# Mutating a minibinder against a Legionella WYL domain-containing protein

The target is a WYL domain-containing protein from Legionella.

Target sequence: MNLIEHMINHAIINRKIIHFIYDGYVRQVEPHHYGILNQSMQLHGYQISNGSKSGELPEWRNFKFDHIQNLSINDHTFERRPDHHPFNSNYSKIIKTV

Starting binder: SELAELLKILKAIQTMSPAAKKALVRELAKIPKIMPLIEKLYYELSEVADRDPEAEILKDIAFDLGQAVKEARKEEGEEGGEEEESQ

Modelled complex:
């Protein structure tokens, strides 16, 4: 298990908010599950603040692990969002979910 | 109820042979609404897992069952849609 996977796994298990840089934007995210989507390792999280190209926040987003930079785990926790549907999703494999 | 029947199946899985589990998974994969049901049961078990050891075990079985059904559907060519990469 590499460092990014270990950190995301830990944050999901402990329901901690994470921060990272993705496509040039700082992201504050509630990590809900990760696994294989479109043949790559990706994180499914609820982005609660900071920028994105699509513009709308808060919103569910997928983040390719290979594009995640400067990942940090916050002491603030979150509660599972009621509209989270990890098993009924386009992820071909779920590795960890809240 | 459908949830009660799925719960009985989760309990039965603990004692099934690998061949019986595989056959069961393939039959469950044919049921269109099975994934929402597995998901609902997973969340209900998760709500009590910290204080009920049997619920913790069954929660993990439900998770594994959901993954097995997804894999079985993929082998039969029943793939879901694709989600767009996030921004």
């Amino acid at each position: 298990m590499n460092l990014i996977e270990h950190m995301i796994n830990h944050a999901i298990i402990n329901r901690k908010i994470i921060h990272f840089i993705y496509d040039g934007y700082v992201r504050q995210v509630e990590p809900h599950h990760y696994g294989i989507l479109n043949q790559s390792m990706q994180l499914h999280g609820y982005q609660i603040s900071n920028g994105s190209k699509s513009g709308e926040l808060p919103e569910w987003r997928n983040f390719k692990f290979d594009h995640i930079q400067n990942l940090s785990i916050n002491d603030h926790t979150f509660e599972r969002r009621p509209d989270h549907h990890p098993f009924n999703s386009n992820y071909s494999k779920i590795i960890k979910t809240v | 109820s459908e949830l009660a029947e799925l719960l009985k199946i989760l309990k039965a899985i603990q004692t099934m042979s690998p061949a019986a589990k595989k056959a069961l998974v393939r039959e469950l994969a044919k049921i269109p609404k099975i994934m929402p049901l597995i998901e609902k049961l997973y969340y209900e078990l998760s709500e009590v897992a910290d204080r009920d050891p049997e619920a913790e075990i069954l929660k993990d079985i439900a998770f594994d069952l959901g993954q097995a059904v997804k894999e079985a559907r993929k082998e039969e060519g029943e793939e879901g849609g694709e989600e767009e990469e996030s921004q």

Every structure and binding verdict here comes from computation rather than experiment.

## E82T

With E82T, the modelled interface is essentially unchanged. In the binder's C-terminal tail, E82 makes a backbone hydrogen bond to target N90, while threonine finds no steady partner. That bond looks dispensable, and the starting design remains the current lead.

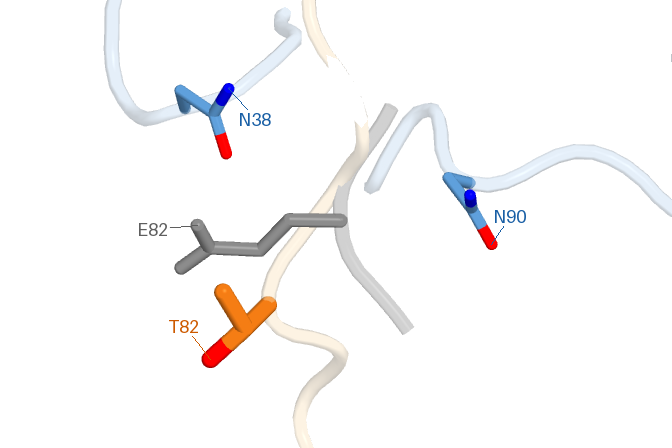
E82T near target N38 and N90, with the old side chain gray, the new one orange and target residues blue. These views use one predicted model apiece and draw its polar contacts as dashes; the description keeps to bonds found in a majority of the models.

## E39W/F63L/Q67V

E39W/F63L/Q67V makes the modelled interface deteriorate. In the current lead, E39 on helix 3 hydrogen-bonds to target H85 and the F87 backbone. On binder helix 4, F63 rests against target F87, I94 and T97, and Q67 bonds to the target I94 backbone. The mutant cannot be placed reliably, and no single mutation can be blamed.

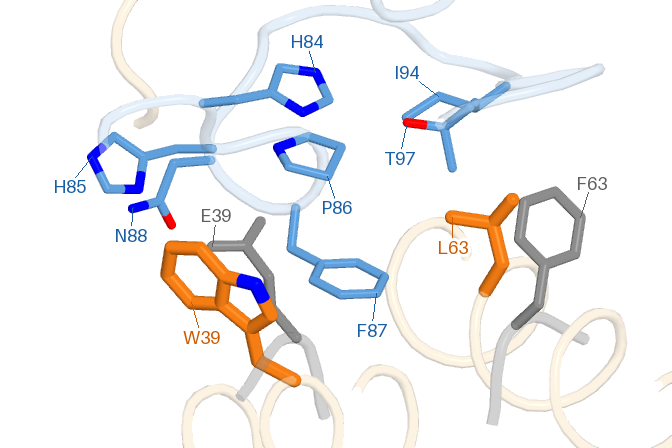
E39W and F63L with target H85, F87, I94 and T97.

## M35L/D64T/Q67F

Under M35L/D64T/Q67F, the modelled interface deteriorates, leaving no trustworthy pose. Binder M35, on helix 3, normally leans on target F87, and binder Q67 on target I94. Binder D64 has no steady contact, so the other two mutations are likelier suspects.

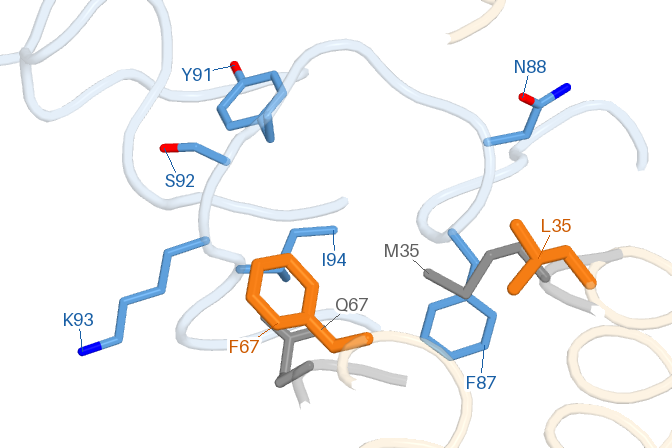
Q67F and M35L with target F87, N88 and I94.

## E39L/K70M/Q87H

E39L/K70M/Q87H leaves the modelled interface about as good as before, and is not kept. Binder E39 and K70 trade hydrogen bonds to the loop around target F87 for nonpolar contacts, leucine with target P86 and methionine with target F87 and I94. The pose shifts, and the binder's last residue moves from target R27, K53 and S54 to H44, W60 and H84. Gains may simply offset losses.

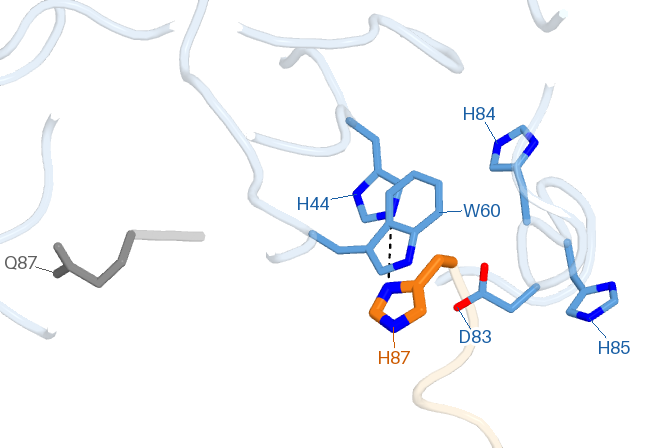
Q87H near target H44, W60 and H84, with the old binder overlaid on the new pose.

## Q67D

Q67D alone causes the modelled interface to deteriorate, and the docking becomes uncertain. Glutamine lies against target I94 and hydrogen-bonds to its backbone. Aspartate is shorter and charged, probably a poor match for this partly nonpolar spot.

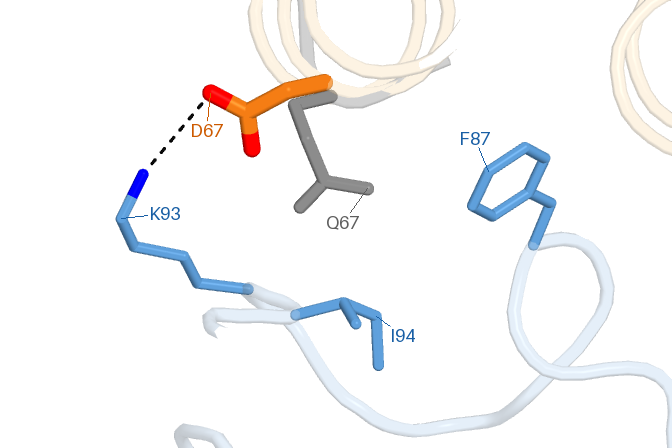
Q67D beside target F87, K93 and I94.

## E83G

After E83G, the modelled interface holds level. The tail glutamate's contact with target L37 disappears, as do tail contacts with target N90 and K53, suggesting that these contribute little. The current lead stays.

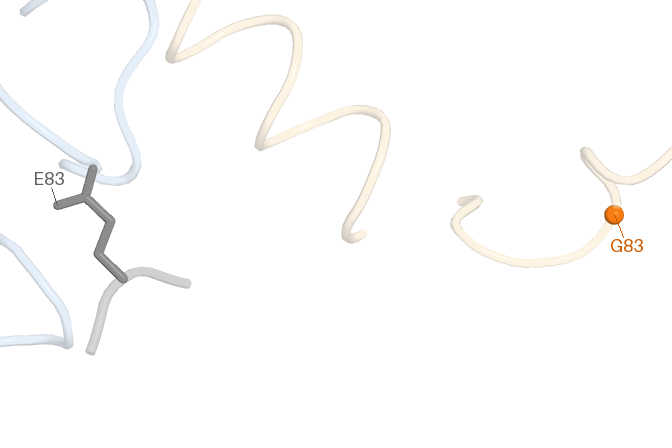
E83G, with the old binder overlaid on the new pose and no target residue close enough to draw.

## E39D/F63L/E82Q/S86M

For E39D/F63L/E82Q/S86M, the modelled interface deteriorates and no convincing pose emerges. Two binder side chains touching target F87 shrink, and the tail changes where it meets target N90 and N62. Lost reach around target F87 is plausible, but the mutations cannot be separated.

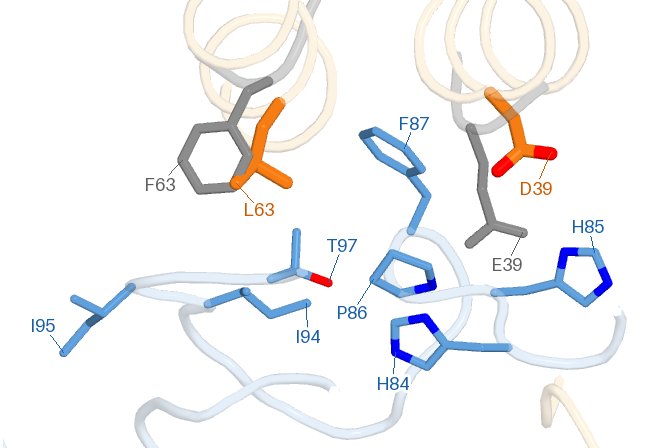
F63L and E39D with target H85, F87, I94 and T97.

## P36A/E39Y/K74N/Q87L

The P36A/E39Y/K74N/Q87L mutant sees its modelled interface deteriorate. Beforehand, binder P36 has no steady partner and K74 only grazes target S92, whereas binder E39 and Q87 make hydrogen bonds. Disturbing those bonds might matter, but the mutant's placement is too uncertain to tell.

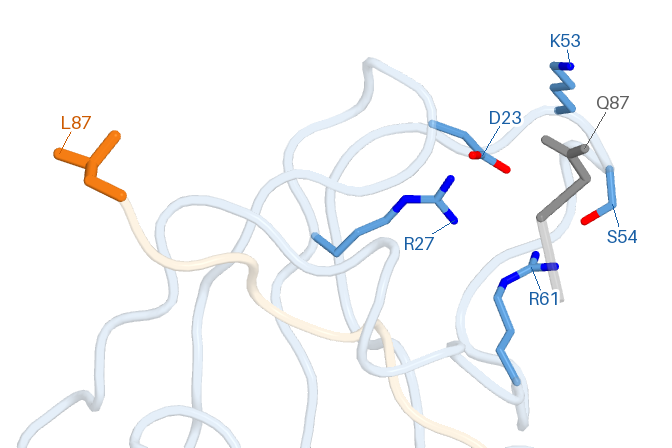
Q87L near target R27, K53 and S54, with the mutant overlaid on the earlier pose.

## M35W/E39I/E82F

With M35W/E39I/E82F, the modelled interface deteriorates and the binder lacks a dependable position. Both helix 3 mutations border target F87, where tryptophan may crowd the ring and isoleucine cannot reproduce glutamate's hydrogen bonds. Neither is isolated from the tail mutation.

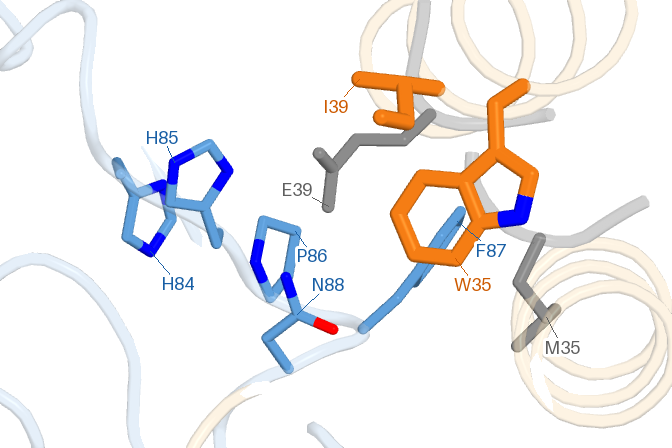
E39I and M35W along target H84 through N88.

## P36A

P36A makes no appreciable difference to the modelled interface. Neither proline nor alanine steadily touches the target from this helix 3 position. The starting design is still the current lead.

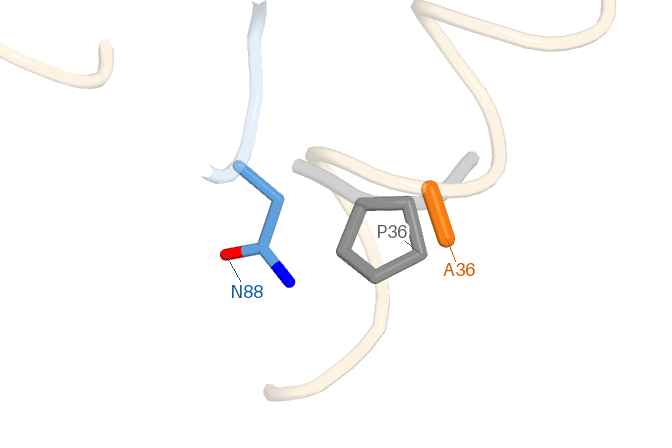
P36A near target N88.

## K74L/E84D/S86Y

K74L/E84D/S86Y improves the modelled interface and becomes the current lead. On helix 4, leucine settles against target S92, which lysine only brushed. The tail loosens its hold on target N62: binder D84 has no steady contact, and Y86 loses serine's hydrogen bonds. Binder M35 and E39 gain target N88, while binder I38 and Y42 lose target F87. Leucine's packing may help, but the credit belongs to the set.

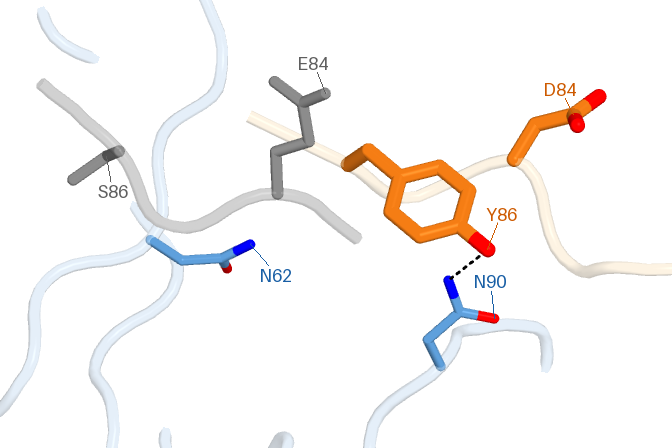
S86Y and E84D near target N62 and N90, with the old binder overlaid on the new pose.

## E39H

On introducing E39H, the modelled interface deteriorates sharply. In the current lead, glutamate lies along target H85 through N88, hydrogen-bonding to H85 and the backbones of F87 and N88. A rigid, mostly neutral imidazole probably fits this loop poorly, though there is no reliable pose to inspect.

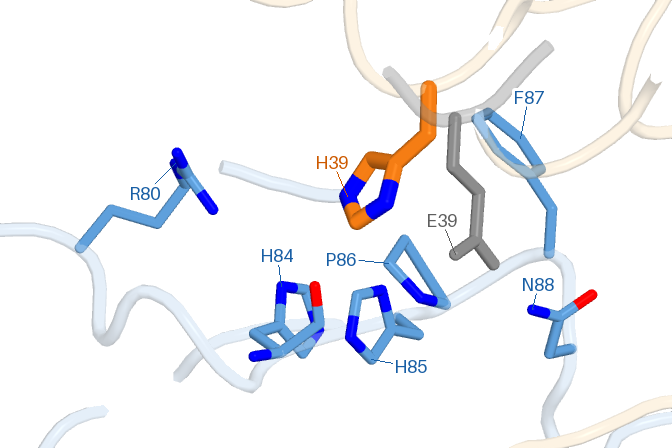
E39H beside target H85, P86, F87 and N88.

## Q67F/E83D/E85A/Y86S

Q67F/E83D/E85A/Y86S brings a large deterioration in the modelled interface, with no credible docking. Phenylalanine cannot keep glutamine's hydrogen bond to the target I94 backbone. In the tail, E83 shortens where it meets target S89 and N90, and two residues that skim target N62 change. Their shares are unresolved.

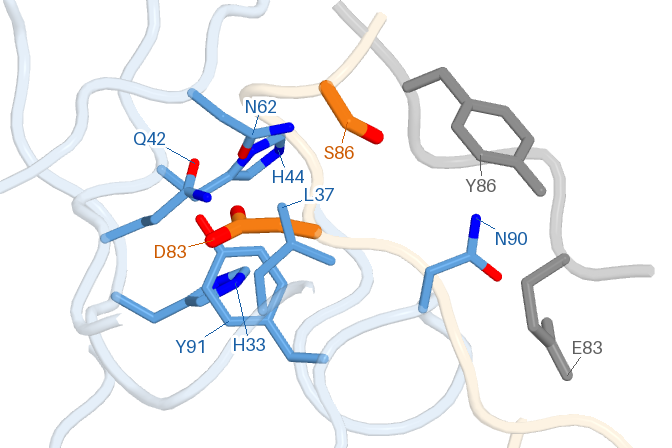
E83D and Y86S near target L37, N62 and N90, with the mutant overlaid on the earlier pose.

## S46N

With S46N, the modelled interface stays much the same. Serine on helix 3 has no steady partner, and the longer asparagine only just reaches target R15 and V98. The current lead is retained.

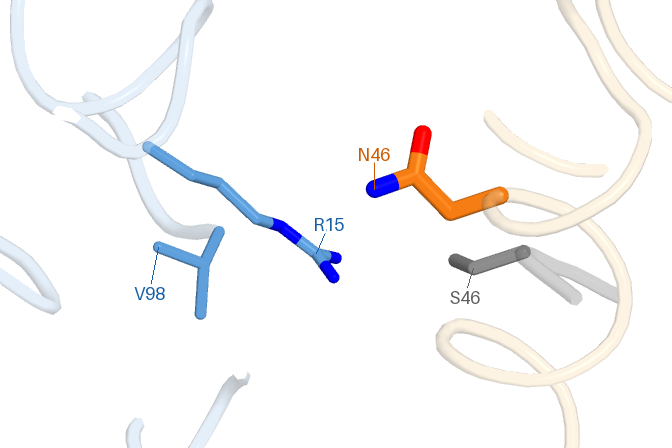
S46N near target R15 and V98.

## Q67L/E85A/Y86S

Q67L/E85A/Y86S makes the modelled interface deteriorate badly, and the pose is unresolved. The tail residues being replaced make only glancing contacts, so suspicion falls on losing the hydrogen bond from binder Q67 to the target I94 backbone, apparently without compensation.

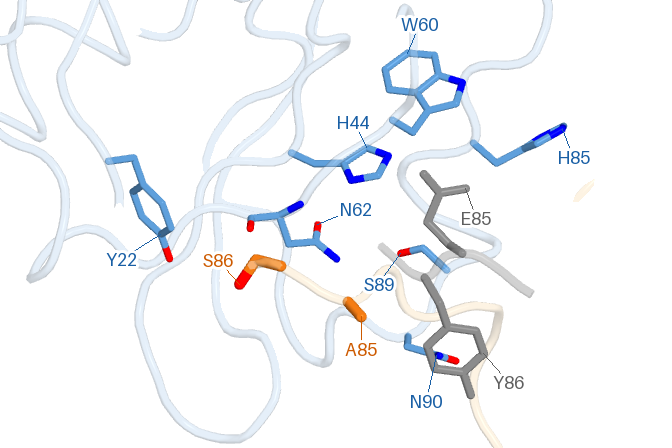
Y86S and E85A near target W60 and N62, with the mutant overlaid on the earlier pose.

## S46N/Q67L/E85A/Y86S

Combined as S46N/Q67L/E85A/Y86S, these mutations improve the modelled interface, and all pass into the current lead. The binder shifts, letting N46 lie against target T97 and hydrogen-bond to the backbones of T97 and V98. Binder L67 now meets target F87 and S92, and binder I38 and Y42 regain target F87, although E39 gives up its bonds to the target backbone.

Only S46N separates this mutant from the previous one, so asparagine is decisive here despite being neutral alone. Its amide, both donor and acceptor, may replace the grip on the target strand that binder Q67 supplied.

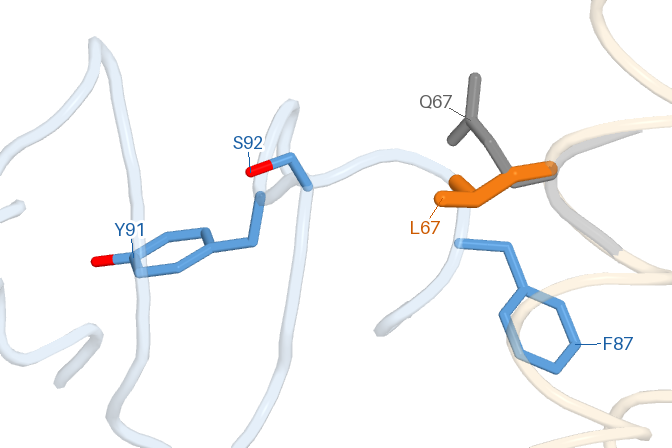
Q67L with target F87, Y91 and S92, with the old binder overlaid on the new pose.

## Y43D

After Y43D, the modelled interface deteriorates severely, and the binder has no reliable placement. This helix 3 tyrosine spreads across target R80, H84 and P86 and hydrogen-bonds to H84. Aspartate might seem to suit a nearby arginine, but it presumably lacks the necessary reach and surface.

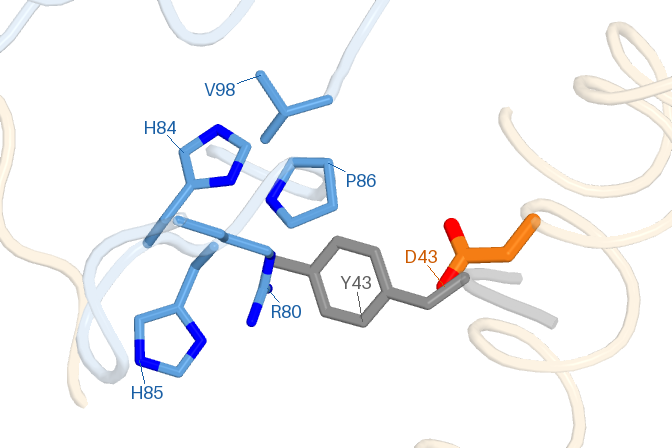
Y43D with target R80, H84 and P86.

## N46Y/F63L/K70R

N46Y/F63L/K70R produces a steep deterioration in the modelled interface. It removes the amide bonded to target T97 and V98, the ring against target F87 and S92 through I94, and the lysine bonded to target F87 and N88. Any of these could matter, and no dependable pose distinguishes them.

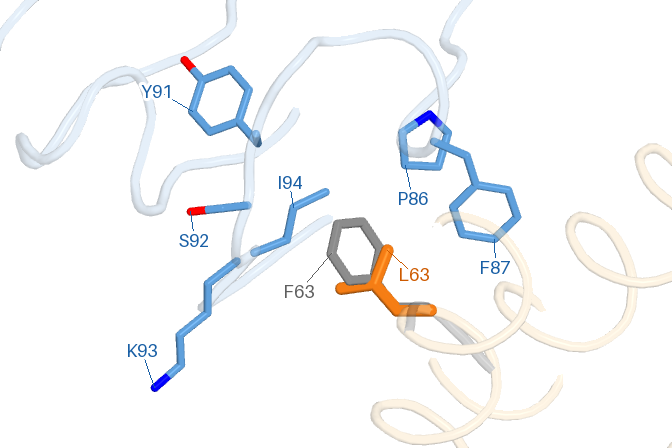
F63L near target F87, S92 and I94, with the mutant overlaid on the earlier pose.

## Y42F

Y42F greatly improves the modelled interface and becomes the current lead. The helix 3 ring keeps target P86, F87 and T97 and adds I94. Removing the hydroxyl probably lets it sit more snugly in this largely nonpolar patch without burying a polar group. Binder Y43 gains target T97 and binder N46 gains target K96, even as E39, Y43 and N46 each shed a hydrogen bond.

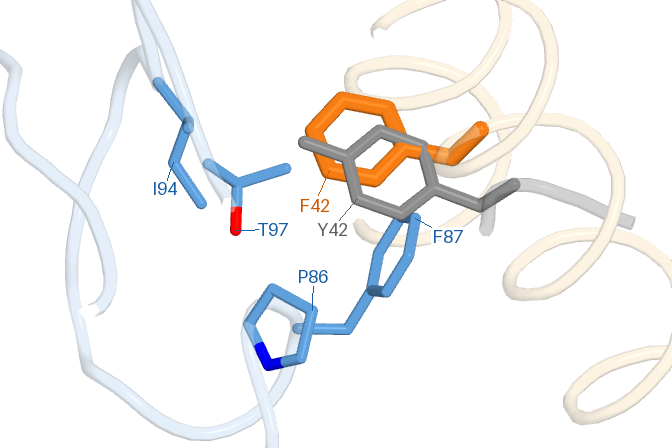
Y42F among target P86, F87, I94 and T97.

## Y42F/S46N/Q67L/K74L/E84D/E85A

The best design overall carries these mutations, and its confidently modelled interface is far better than the starting one.

Final binder: SELAELLKILKAIQTMSPAAKKALVRELAKIPKIMPLIEKLFYELNEVADRDPEAEILKDIAFDLGLAVKEARLEEGEEGGEEDASQ

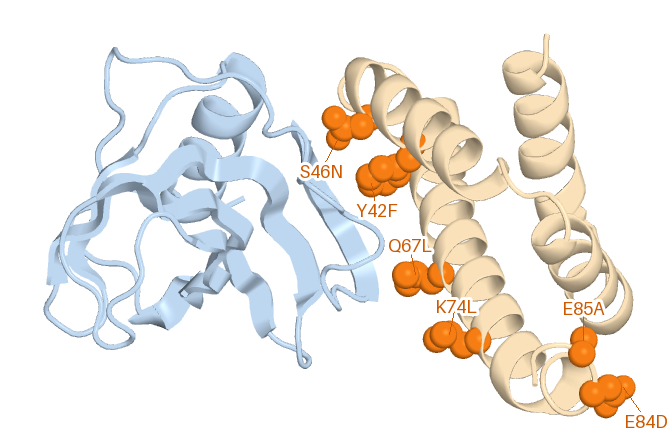
The final complex, with the target pale blue, the binder pale orange and side chains that differ from the start as orange spheres.

## What this target wants from a binder

The predictions favor a nonpolar cradle for target F87, built from binder M35, I38, F42 and F63, with both rings also reaching target I94. Phenylalanine clearly beats tyrosine at binder position 42, while tyrosine suits position 43, where it covers target R80 and P86 and bonds to H84.

They also favor polar anchors around that cradle. Binder N46 bonds to the target T97 backbone, and binder K70 to target F87 and N88. In the final model, binder K59 bonds to the target I94 and I95 backbones, and binder D50 forms a salt bridge with target K96, though neither is tested by mutation.

The predictions disfavor histidine at binder position 39 and aspartate at 43 or 67. Leucine at 67 succeeds only alongside N46, and F63L appears only in poorer mutants, though never alone. The tail makes no steady contact in the final model, leaving helices 3 and 4 to carry most of the predicted binding.